Variants of an antibody Fv against YbaB

The target was the nucleoid-associated protein YbaB from Mycobacterium.

Target sequence: MRPEVEQLLQQWNSVLSLLDEQVERMRTEAFAVSDQTGTVEITVNGQLRLVDLRIDPGILGLGAQEVSERINEALSEAMVFANENVDAEVSELESRVVEALAKLRDSPPAQ

Starting Fv, with the heavy (H:) and light (L:) chains each numbered sequentially: VH: QVQLQESGPGLVKPSQTLSLTCSFSGFSLATDYGAAGWIRQPSGKGLEWLAYIYIDDEKYYNPSLKSRLTISKDTSKNQVSLKITSVTAADTAVYFCARGSFSYFDYWGQGTLVTVSS VL: DIQMTQSTSSLSASVGDRVTITCRASQRIYLIVAWYQQKPGKAVKLLIYYARKLESGVPSRFSGSGSGTDYTLTISSLQQEDFATYFCQQESDYTFTFGQGTKLEIK

The predicted pose of the binder on its target:
Amino acid sequence: MRPEVEQLLQQWNSVLSLLDEQVERMRTEAFAVSDQTGTVEITVNGQLRLVDLRIDPGILGLGAQEVSERINEALSEAMVFANENVDAEVSELESRVVEALAKLRDSPPAQ
Amino acid sequence: QVQLQESGPGLVKPSQTLSLTCSFSGFSLATDYGAAGWIRQPSGKGLEWLAYIYIDDEKYYNPSLKSRLTISKDTSKNQVSLKITSVTAADTAVYFCARGSFSYFDYWGQGTLVTVSS
Amino acid sequence: DIQMTQSTSSLSASVGDRVTITCRASQRIYLIVAWYQQKPGKAVKLLIYYARKLESGVPSRFSGSGSGTDYTLTISSLQQEDFATYFCQQESDYTFTFGQGTKLEIK
């Protein structure tokens, strides 16, 4: 394989590695938020999958409707929180990918 | 608006039981949700969590100290209490009560110094 | 059992400086990290919870960041009232552990 083709493939694999790292980060990181009363805590990952749920035992006597409403509030807030953080991560990743692609564009042409 | 005040003996002799009380204002142990707990700070050292009690009376203890700790609440007095048995000089610290949610403490007292000395 | 390590015990800075305080967990944790401010003779104050969320009434010059094992508290422009000791804290399975503290002193 020509040396200049090997170098471009290594740089491209570096970009792919950045993307793979972000996908794994989104799968493994978690974002926790509570409802406004602090009695339900929802944890979601960067893919918006539910990872954990905690309910203050003191509210279980309030009935399923009230508990369900607090779960839905905490879940809505957890999704907003997760999306805001993931959007910031993706924006940083986009900058790193753009920089890496600029290096590919600015590399001396294979002559 | 939420305020916590610790009350303790100041001085305790070794092998005795240390008793601490936290009084709440702006927050009701009978009707409000959340949890209350105790954290201590030995002189010149970091913070050590001791115990946490939910308003429904569910209790959690620092595993390394659990055999010596008892946390309880008295909703009629709006107080949370901690007992530490068989104290030694290592239990000399400033003791803080705190209120919070599952994962953090949003209100703390000013702390009370307890010295274990013969 | 998860340990939180603040490798810097003391830090000197001047008013207006940008200050970063770090905290390392002994294993990967979820973003269930809180930061506290302690001044002598005063109640401890919550600054940041869930690693990145600012507590109500805390000035916007405070921010939190991090993931995995590494977490930071940043003060963007240090003020006179910010000289204090700062602690990180994590919670896992109803068990709380604190960092050793970083004392921020006036230069």

Nothing was measured at the bench, so every structure and outcome here is a computed prediction.

The first variant combined H:Phe102Lys with L:Arg28Tyr, and was predicted to perform far worse against the target than the starting design, the initial reference. H:Phe102, in CDR-H3, had rested on target Thr39, Val40, Glu41, Arg54, Ile55 and Asp56, whereas L:Arg28 in CDR-L1 only grazed target Thr28. The variant could not be placed reliably. Trading a broadly packed ring for a flexible, charged chain seemed the likelier cause, though the swaps were not separated.

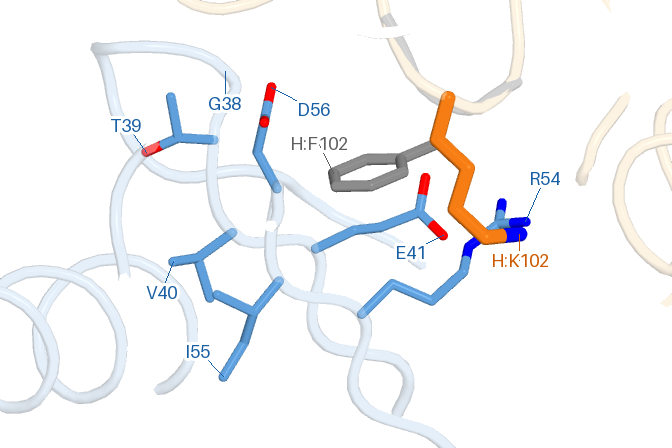
H:Phe102Lys laid onto the reference pose, with the old side chain gray, the new one orange, and target residues including Thr39, Glu41 and Arg54 blue. Throughout, dashed lines are the polar contacts of just the one model drawn; only those that persist from model to model count as bonds in the text.

With H:Tyr54Met and L:Tyr94Val, predicted affinity sank below the reference. H:Tyr54 in CDR-H2 had just brushed target Asp56, while L:Tyr94 in CDR-L3 lay against target Arg54. No dependable pose emerged. An aromatic ring can cover an arginine in a way that a short valine cannot, which may have accounted for part of the loss.

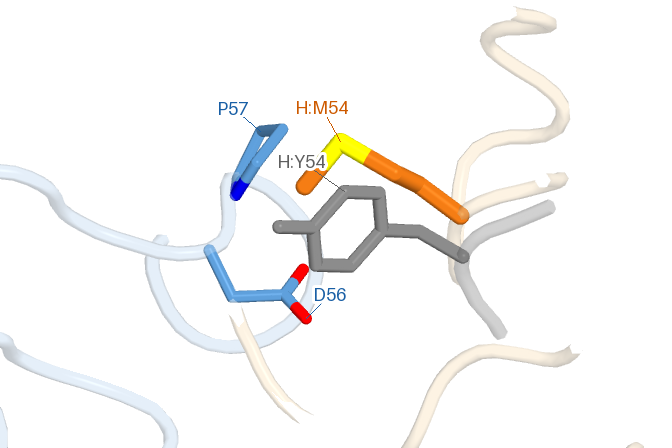
H:Tyr54Met beside target Asp56 and Pro57.

The pairing of H:Glu58Ile and H:Ser103Ile was expected to leave the Fv far less able to bind. H:Glu58 in CDR-H2 had hardly reached target Pro57, but H:Ser103 in CDR-H3 had hydrogen-bonded to target Glu41. The new geometry was uncertain, although isoleucine would remove the hydroxyl and put a branched hydrocarbon beside that carboxylate.

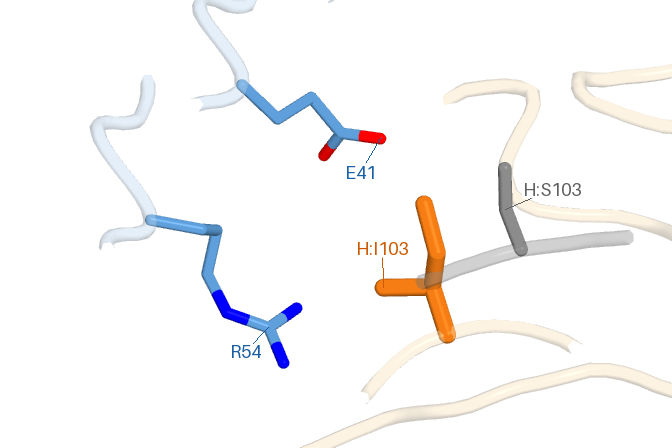
H:Ser103Ile with target Glu41 and Arg54.

The form carrying H:Ser103Thr and L:Arg52His was predicted to fare far worse than the reference. In addition to the serine's bond to target Glu41, this put at stake the packing and hydrogen bond between L:Arg52, in CDR-L2, and target Asn85. Threonine keeps a hydroxyl but adds a methyl that might crowd the site, and histidine lacks arginine's reach. With no credible pose, either could have been responsible.

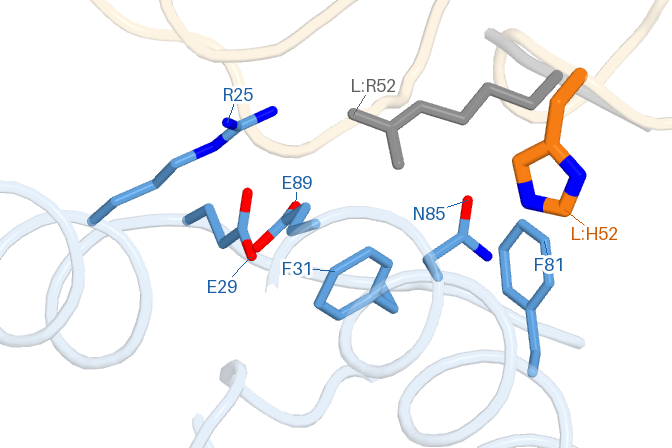
L:Arg52His laid onto the reference pose, near target Phe31, Phe81 and Asn85.

For the single swap L:Tyr50Met, computed affinity fell far below the reference. This CDR-L2 tyrosine had packed against target Ala32, Val33 and Glu41, and hydrogen-bonded to that glutamate. The methionine variant had no well-defined position on the target. The site appeared to need the flat ring, the hydroxyl or both, and a flexible hydrophobic chain offered neither.

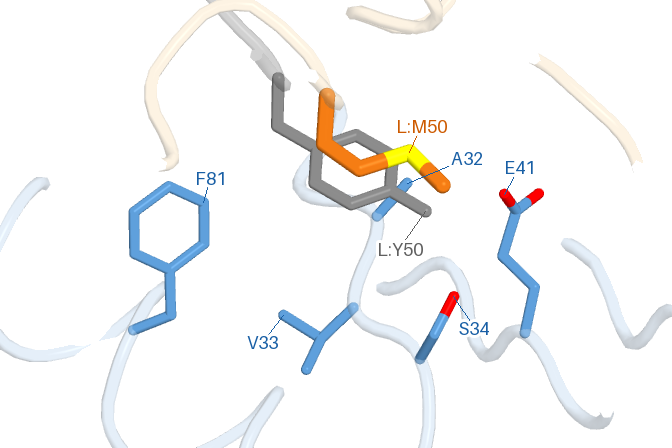
L:Tyr50Met among target Ala32, Val33, Ser34 and Glu41.

Together, H:Tyr33Met and L:Tyr94Gln were predicted to make the Fv less able to bind. H:Tyr33 in CDR-H1 had covered target Thr39, Gly58 and Ile59, and L:Tyr94 had leaned on target Arg54. The new contacts could not be assigned. Losing the ring at L:94 again coincided with a setback, but again another swap came with it.

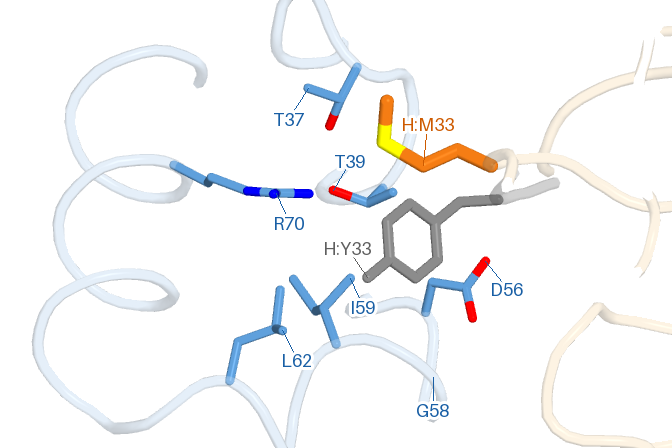
H:Tyr33Met laid onto the reference pose, near target Thr39, Gly58 and Ile59.

Against the target, the form with H:Glu58Asp and L:Glu91His was modelled as performing far worse than the reference. The heavy-chain swap merely shortened an acid that scarcely met target Pro57. The light-chain swap, in CDR-L3, removed the acid that formed a salt bridge with target Arg54. That seemed the more plausible cause, though there was no trustworthy pose to check.

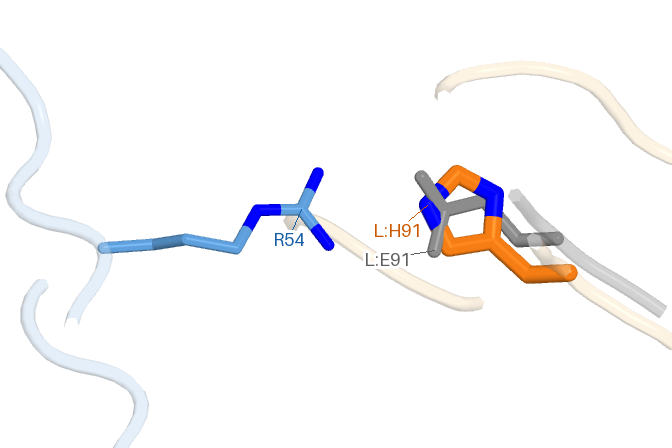
L:Glu91His next to target Arg54.

The L:Tyr30Ser variant's predicted affinity rose above the reference. Like the tyrosine, this CDR-L1 serine packed against target Ala30, but its backbone also hydrogen-bonded to the backbone of target Ala32. Salt bridges appeared from L:Arg28 to target Glu29 and from L:Lys53 to target Glu77, although L:Glu91 now sat near the like charge of target Glu41. The smaller side chain probably let the loop settle against the target strand. This variant became the reference.

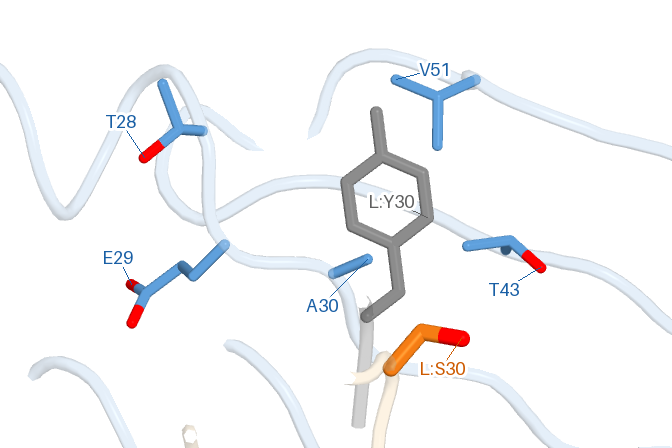
L:Tyr30Ser near target Thr28, Glu29 and Ala30.

H:Tyr33Asp was expected to leave the Fv less able to bind than this new reference. Aspartate kept the contact with target Thr39 and made a salt bridge to target Arg70, but gave up the tyrosine's packing on target Gly58 and Ile59. The backbone bond from L:Ser30 to target Ala32 also disappeared. The added charge pair apparently did not repay those losses.

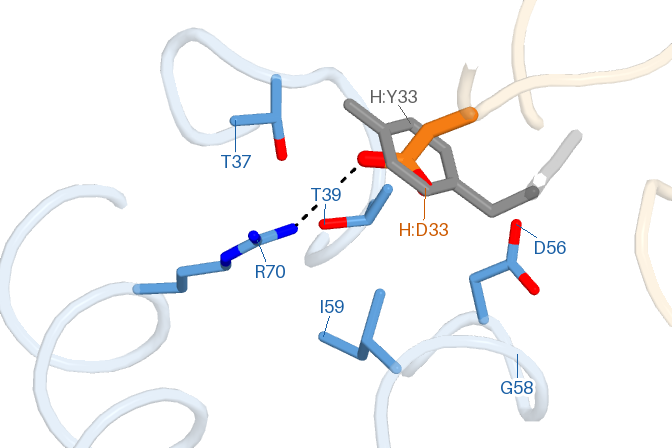
H:Tyr33Asp with target Thr39, Gly58, Ile59 and Arg70.

The form combining H:Tyr33Ser and H:Ser103Tyr was predicted to do far worse than the reference. By this stage H:Ser103 only skimmed target Glu41 and Arg54, yet there may have been no room there for a tyrosine. Serine at H:33 would also offer little surface to target Thr39, Gly58 and Ile59. The complex was too uncertain to distinguish these explanations.

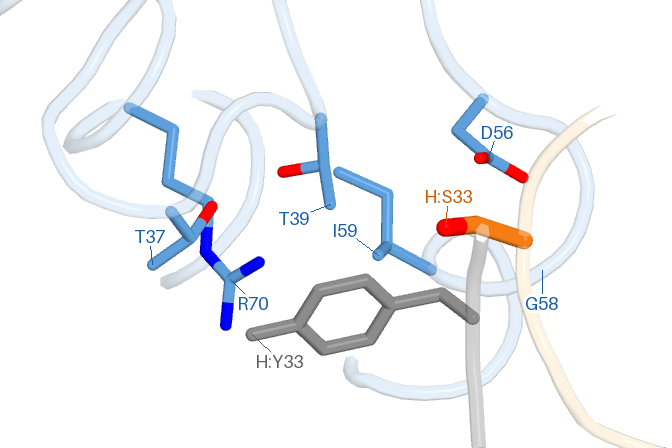
H:Tyr33Ser beside target Thr39, Gly58 and Ile59.

With L:Tyr50Lys, modelled affinity dropped far below the reference. The tyrosine had lain across target Ala32, Val33, Ser34 and Glu41, still hydrogen-bonded to the glutamate. Lysine might in principle have paired with that acid, but no convincing pose resulted. Taken with the methionine result, this suggested that neither charge nor hydrophobicity could stand in for the rigid phenol.

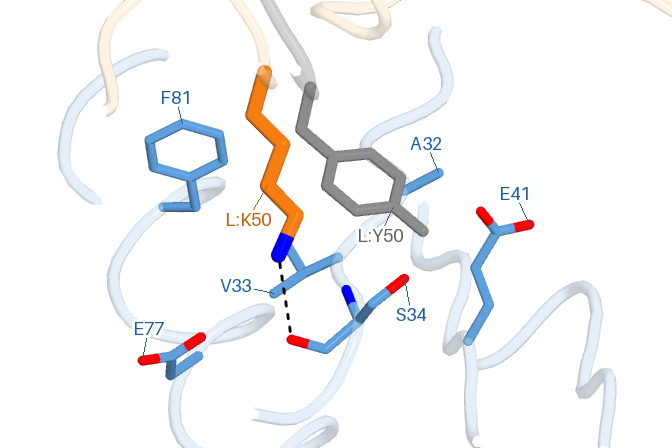
L:Tyr50Lys near target Ala32, Val33, Ser34 and Glu41.

The L:Ile32Arg swap was predicted to leave the Fv far better able to bind. Isoleucine at this CDR-L1 position had packed only on target Ala32. Arginine kept that contact, lay along target Glu41, formed salt bridges with it and target Asp52, and hydrogen-bonded to target Thr43. Reaching these acids on the target's strands seemingly outweighed the nearby positive charge of target Arg54. Elsewhere, L:Lys53 gained a hydrogen bond to the backbone of target Ser34 and packing against target Glu77, while framework L:Ser67 bonded to target Asn85. The swap joined L:Tyr30Ser in the reference.

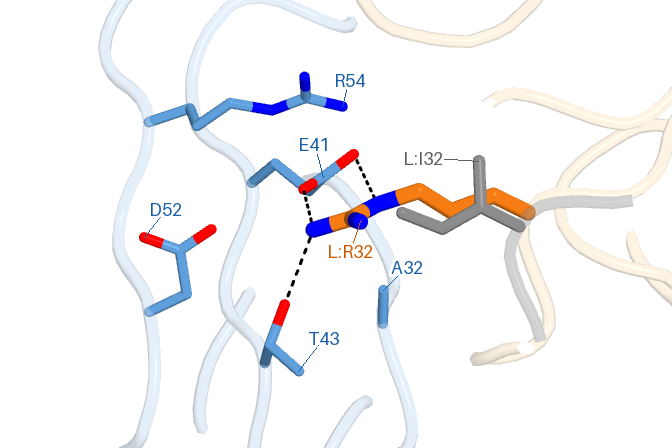
L:Ile32Arg among target Ala32, Glu41, Thr43, Asp52 and Arg54.

Against the target, the form with H:Tyr33Pro and L:Leu31Ser was predicted to perform better than the reference. The tyrosine had by then been resting on target Thr39 and Ile59, and proline added target Asp56 and Gly58, while H:Ile55 gained packing on target Pro57 and Gly58. In CDR-L1, serine kept the leucine's contact with target Phe81 but not with target Phe31. L:Arg52 picked up target Phe81 and lost its hydrogen bond to target Asn85, and L:Lys53 stopped packing against target Glu77. A compact proline may have fitted the target loop more closely, but neither swap was tried alone. Both were carried forward.

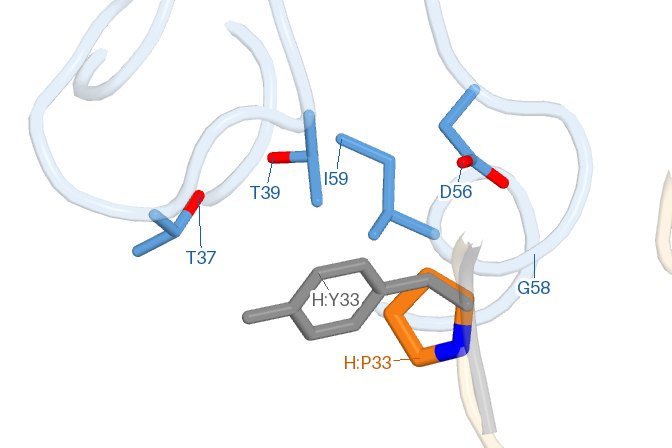
H:Tyr33Pro with target Thr39, Asp56, Gly58 and Ile59.

For L:Ser30Asn with L:Glu91His, predicted affinity sank far below the updated reference. Asparagine preserved the serine's contacts and added packing on target Thr43. Histidine, however, barely reached target Arg54, and the salt bridge was gone. L:Tyr94 also came off that arginine and H:Ile55 left target Pro57, though H:Ser103 regained its bond to target Glu41. L:Glu91His had now featured in two large losses, making it the main suspect without clearing the asparagine.

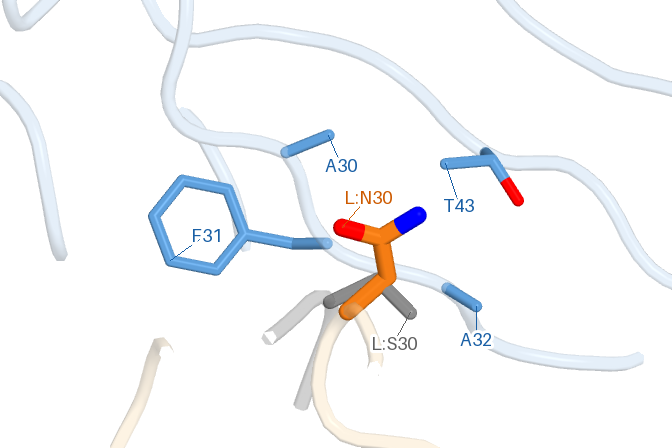
L:Ser30Asn beside target Ala30, Phe31, Ala32 and Thr43.

L:Arg32Tyr was expected to leave the Fv far less able to bind. Tyrosine still packed against target Ala32 and Glu41 and hydrogen-bonded to target Glu41, Thr43 and Asp52, but the salt bridges were lost. L:Ser31 gained a bond to the backbone of target Ala30, while H:Pro33 and H:Ile55 slipped off target Gly58 and H:Phe102 off target Val40. Since a neutral residue reached the same acids and did so poorly, arginine's charge was probably what counted.

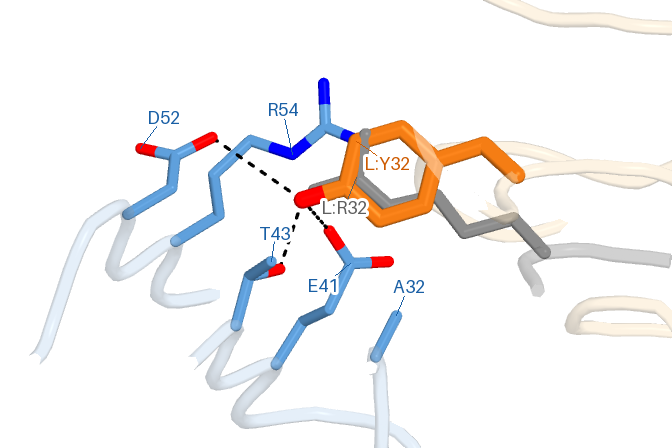
L:Arg32Tyr among target Glu41, Thr43 and Asp52.

The L:Ser30Leu form was computed to perform worse against the target than the reference. Leucine retained both the packing on target Ala30 and the backbone bond to target Ala32, so the contacts did not explain the drop. Serine had outranked both tyrosine and leucine here, consistent with a preference for a small side chain.

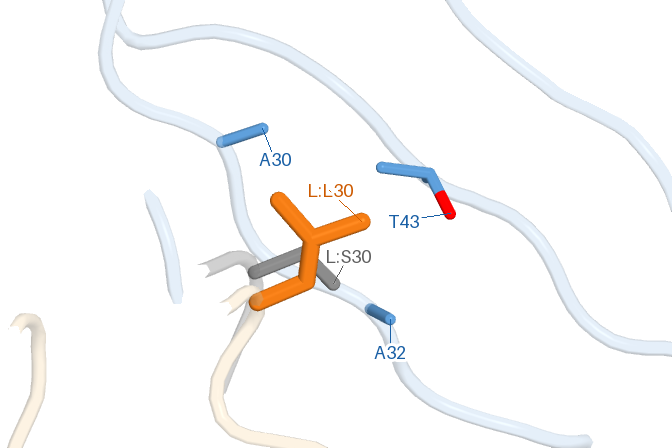
L:Ser30Leu near target Ala30, Ala32 and Thr43.

The H:Ile55Met variant's predicted affinity stayed about level with the reference. Isoleucine at this CDR-H2 position had touched target Pro57 and Gly58, and methionine kept only the glycine contact. The exact shape of this hydrophobic side chain seemed to matter little, and the swap was not kept.

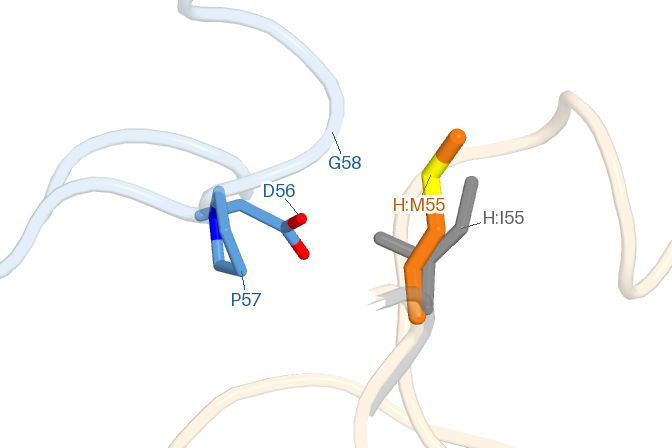
H:Ile55Met with target Asp56, Pro57 and Gly58.

The best design overall carried H:Tyr33Pro, L:Tyr30Ser, L:Leu31Ser and L:Ile32Arg. It was predicted to bind far better than the starting Fv, and its interface was modelled with confidence.

Final sequence: VH: QVQLQESGPGLVKPSQTLSLTCSFSGFSLATDPGAAGWIRQPSGKGLEWLAYIYIDDEKYYNPSLKSRLTISKDTSKNQVSLKITSVTAADTAVYFCARGSFSYFDYWGQGTLVTVSS VL: DIQMTQSTSSLSASVGDRVTITCRASQRISSRVAWYQQKPGKAVKLLIYYARKLESGVPSRFSGSGSGTDYTLTISSLQQEDFATYFCQQESDYTFTFGQGTKLEIK

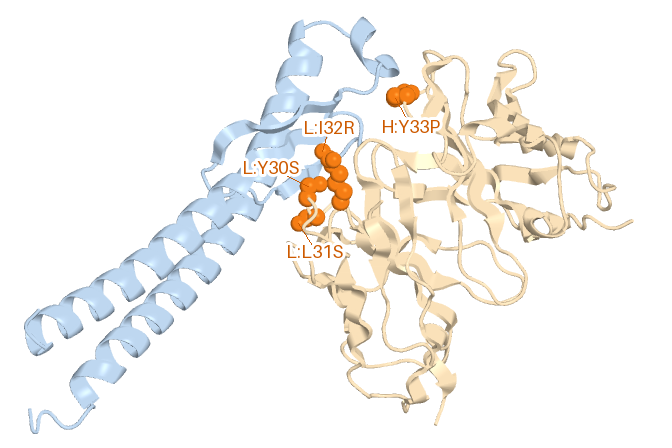
The whole final complex, with the target pale blue, the Fv pale orange and the side chains that differ from the start as orange spheres.

The predictions favored a binder that matched the charges on the target's strands. The clearest preferences were for arginine at L:32, paired with target Glu41 and Asp52, and tyrosine at L:50, lying over target Ala32 to Ser34 and bonding to Glu41. A small serine was preferred at L:30, where the backbone met that of target Ala32. Evidence from paired swaps, and so less certain, supported an acid at L:91 and an aromatic ring at L:94 against target Arg54, a broadly packed phenylalanine at H:102, and a small serine at H:103. Proline at H:33 and serine at L:31 were favored as a pair, while H:55 accepted either isoleucine or methionine.

The predictions argued against flexible replacements for L:Tyr50, neutral residues at L:32, bulk at L:30, aspartate at H:33 and, probably, histidine at L:91. Added charge was favored where it met opposite charges while preserving the existing packing, and disfavored where the new salt bridge came at the cost of that packing.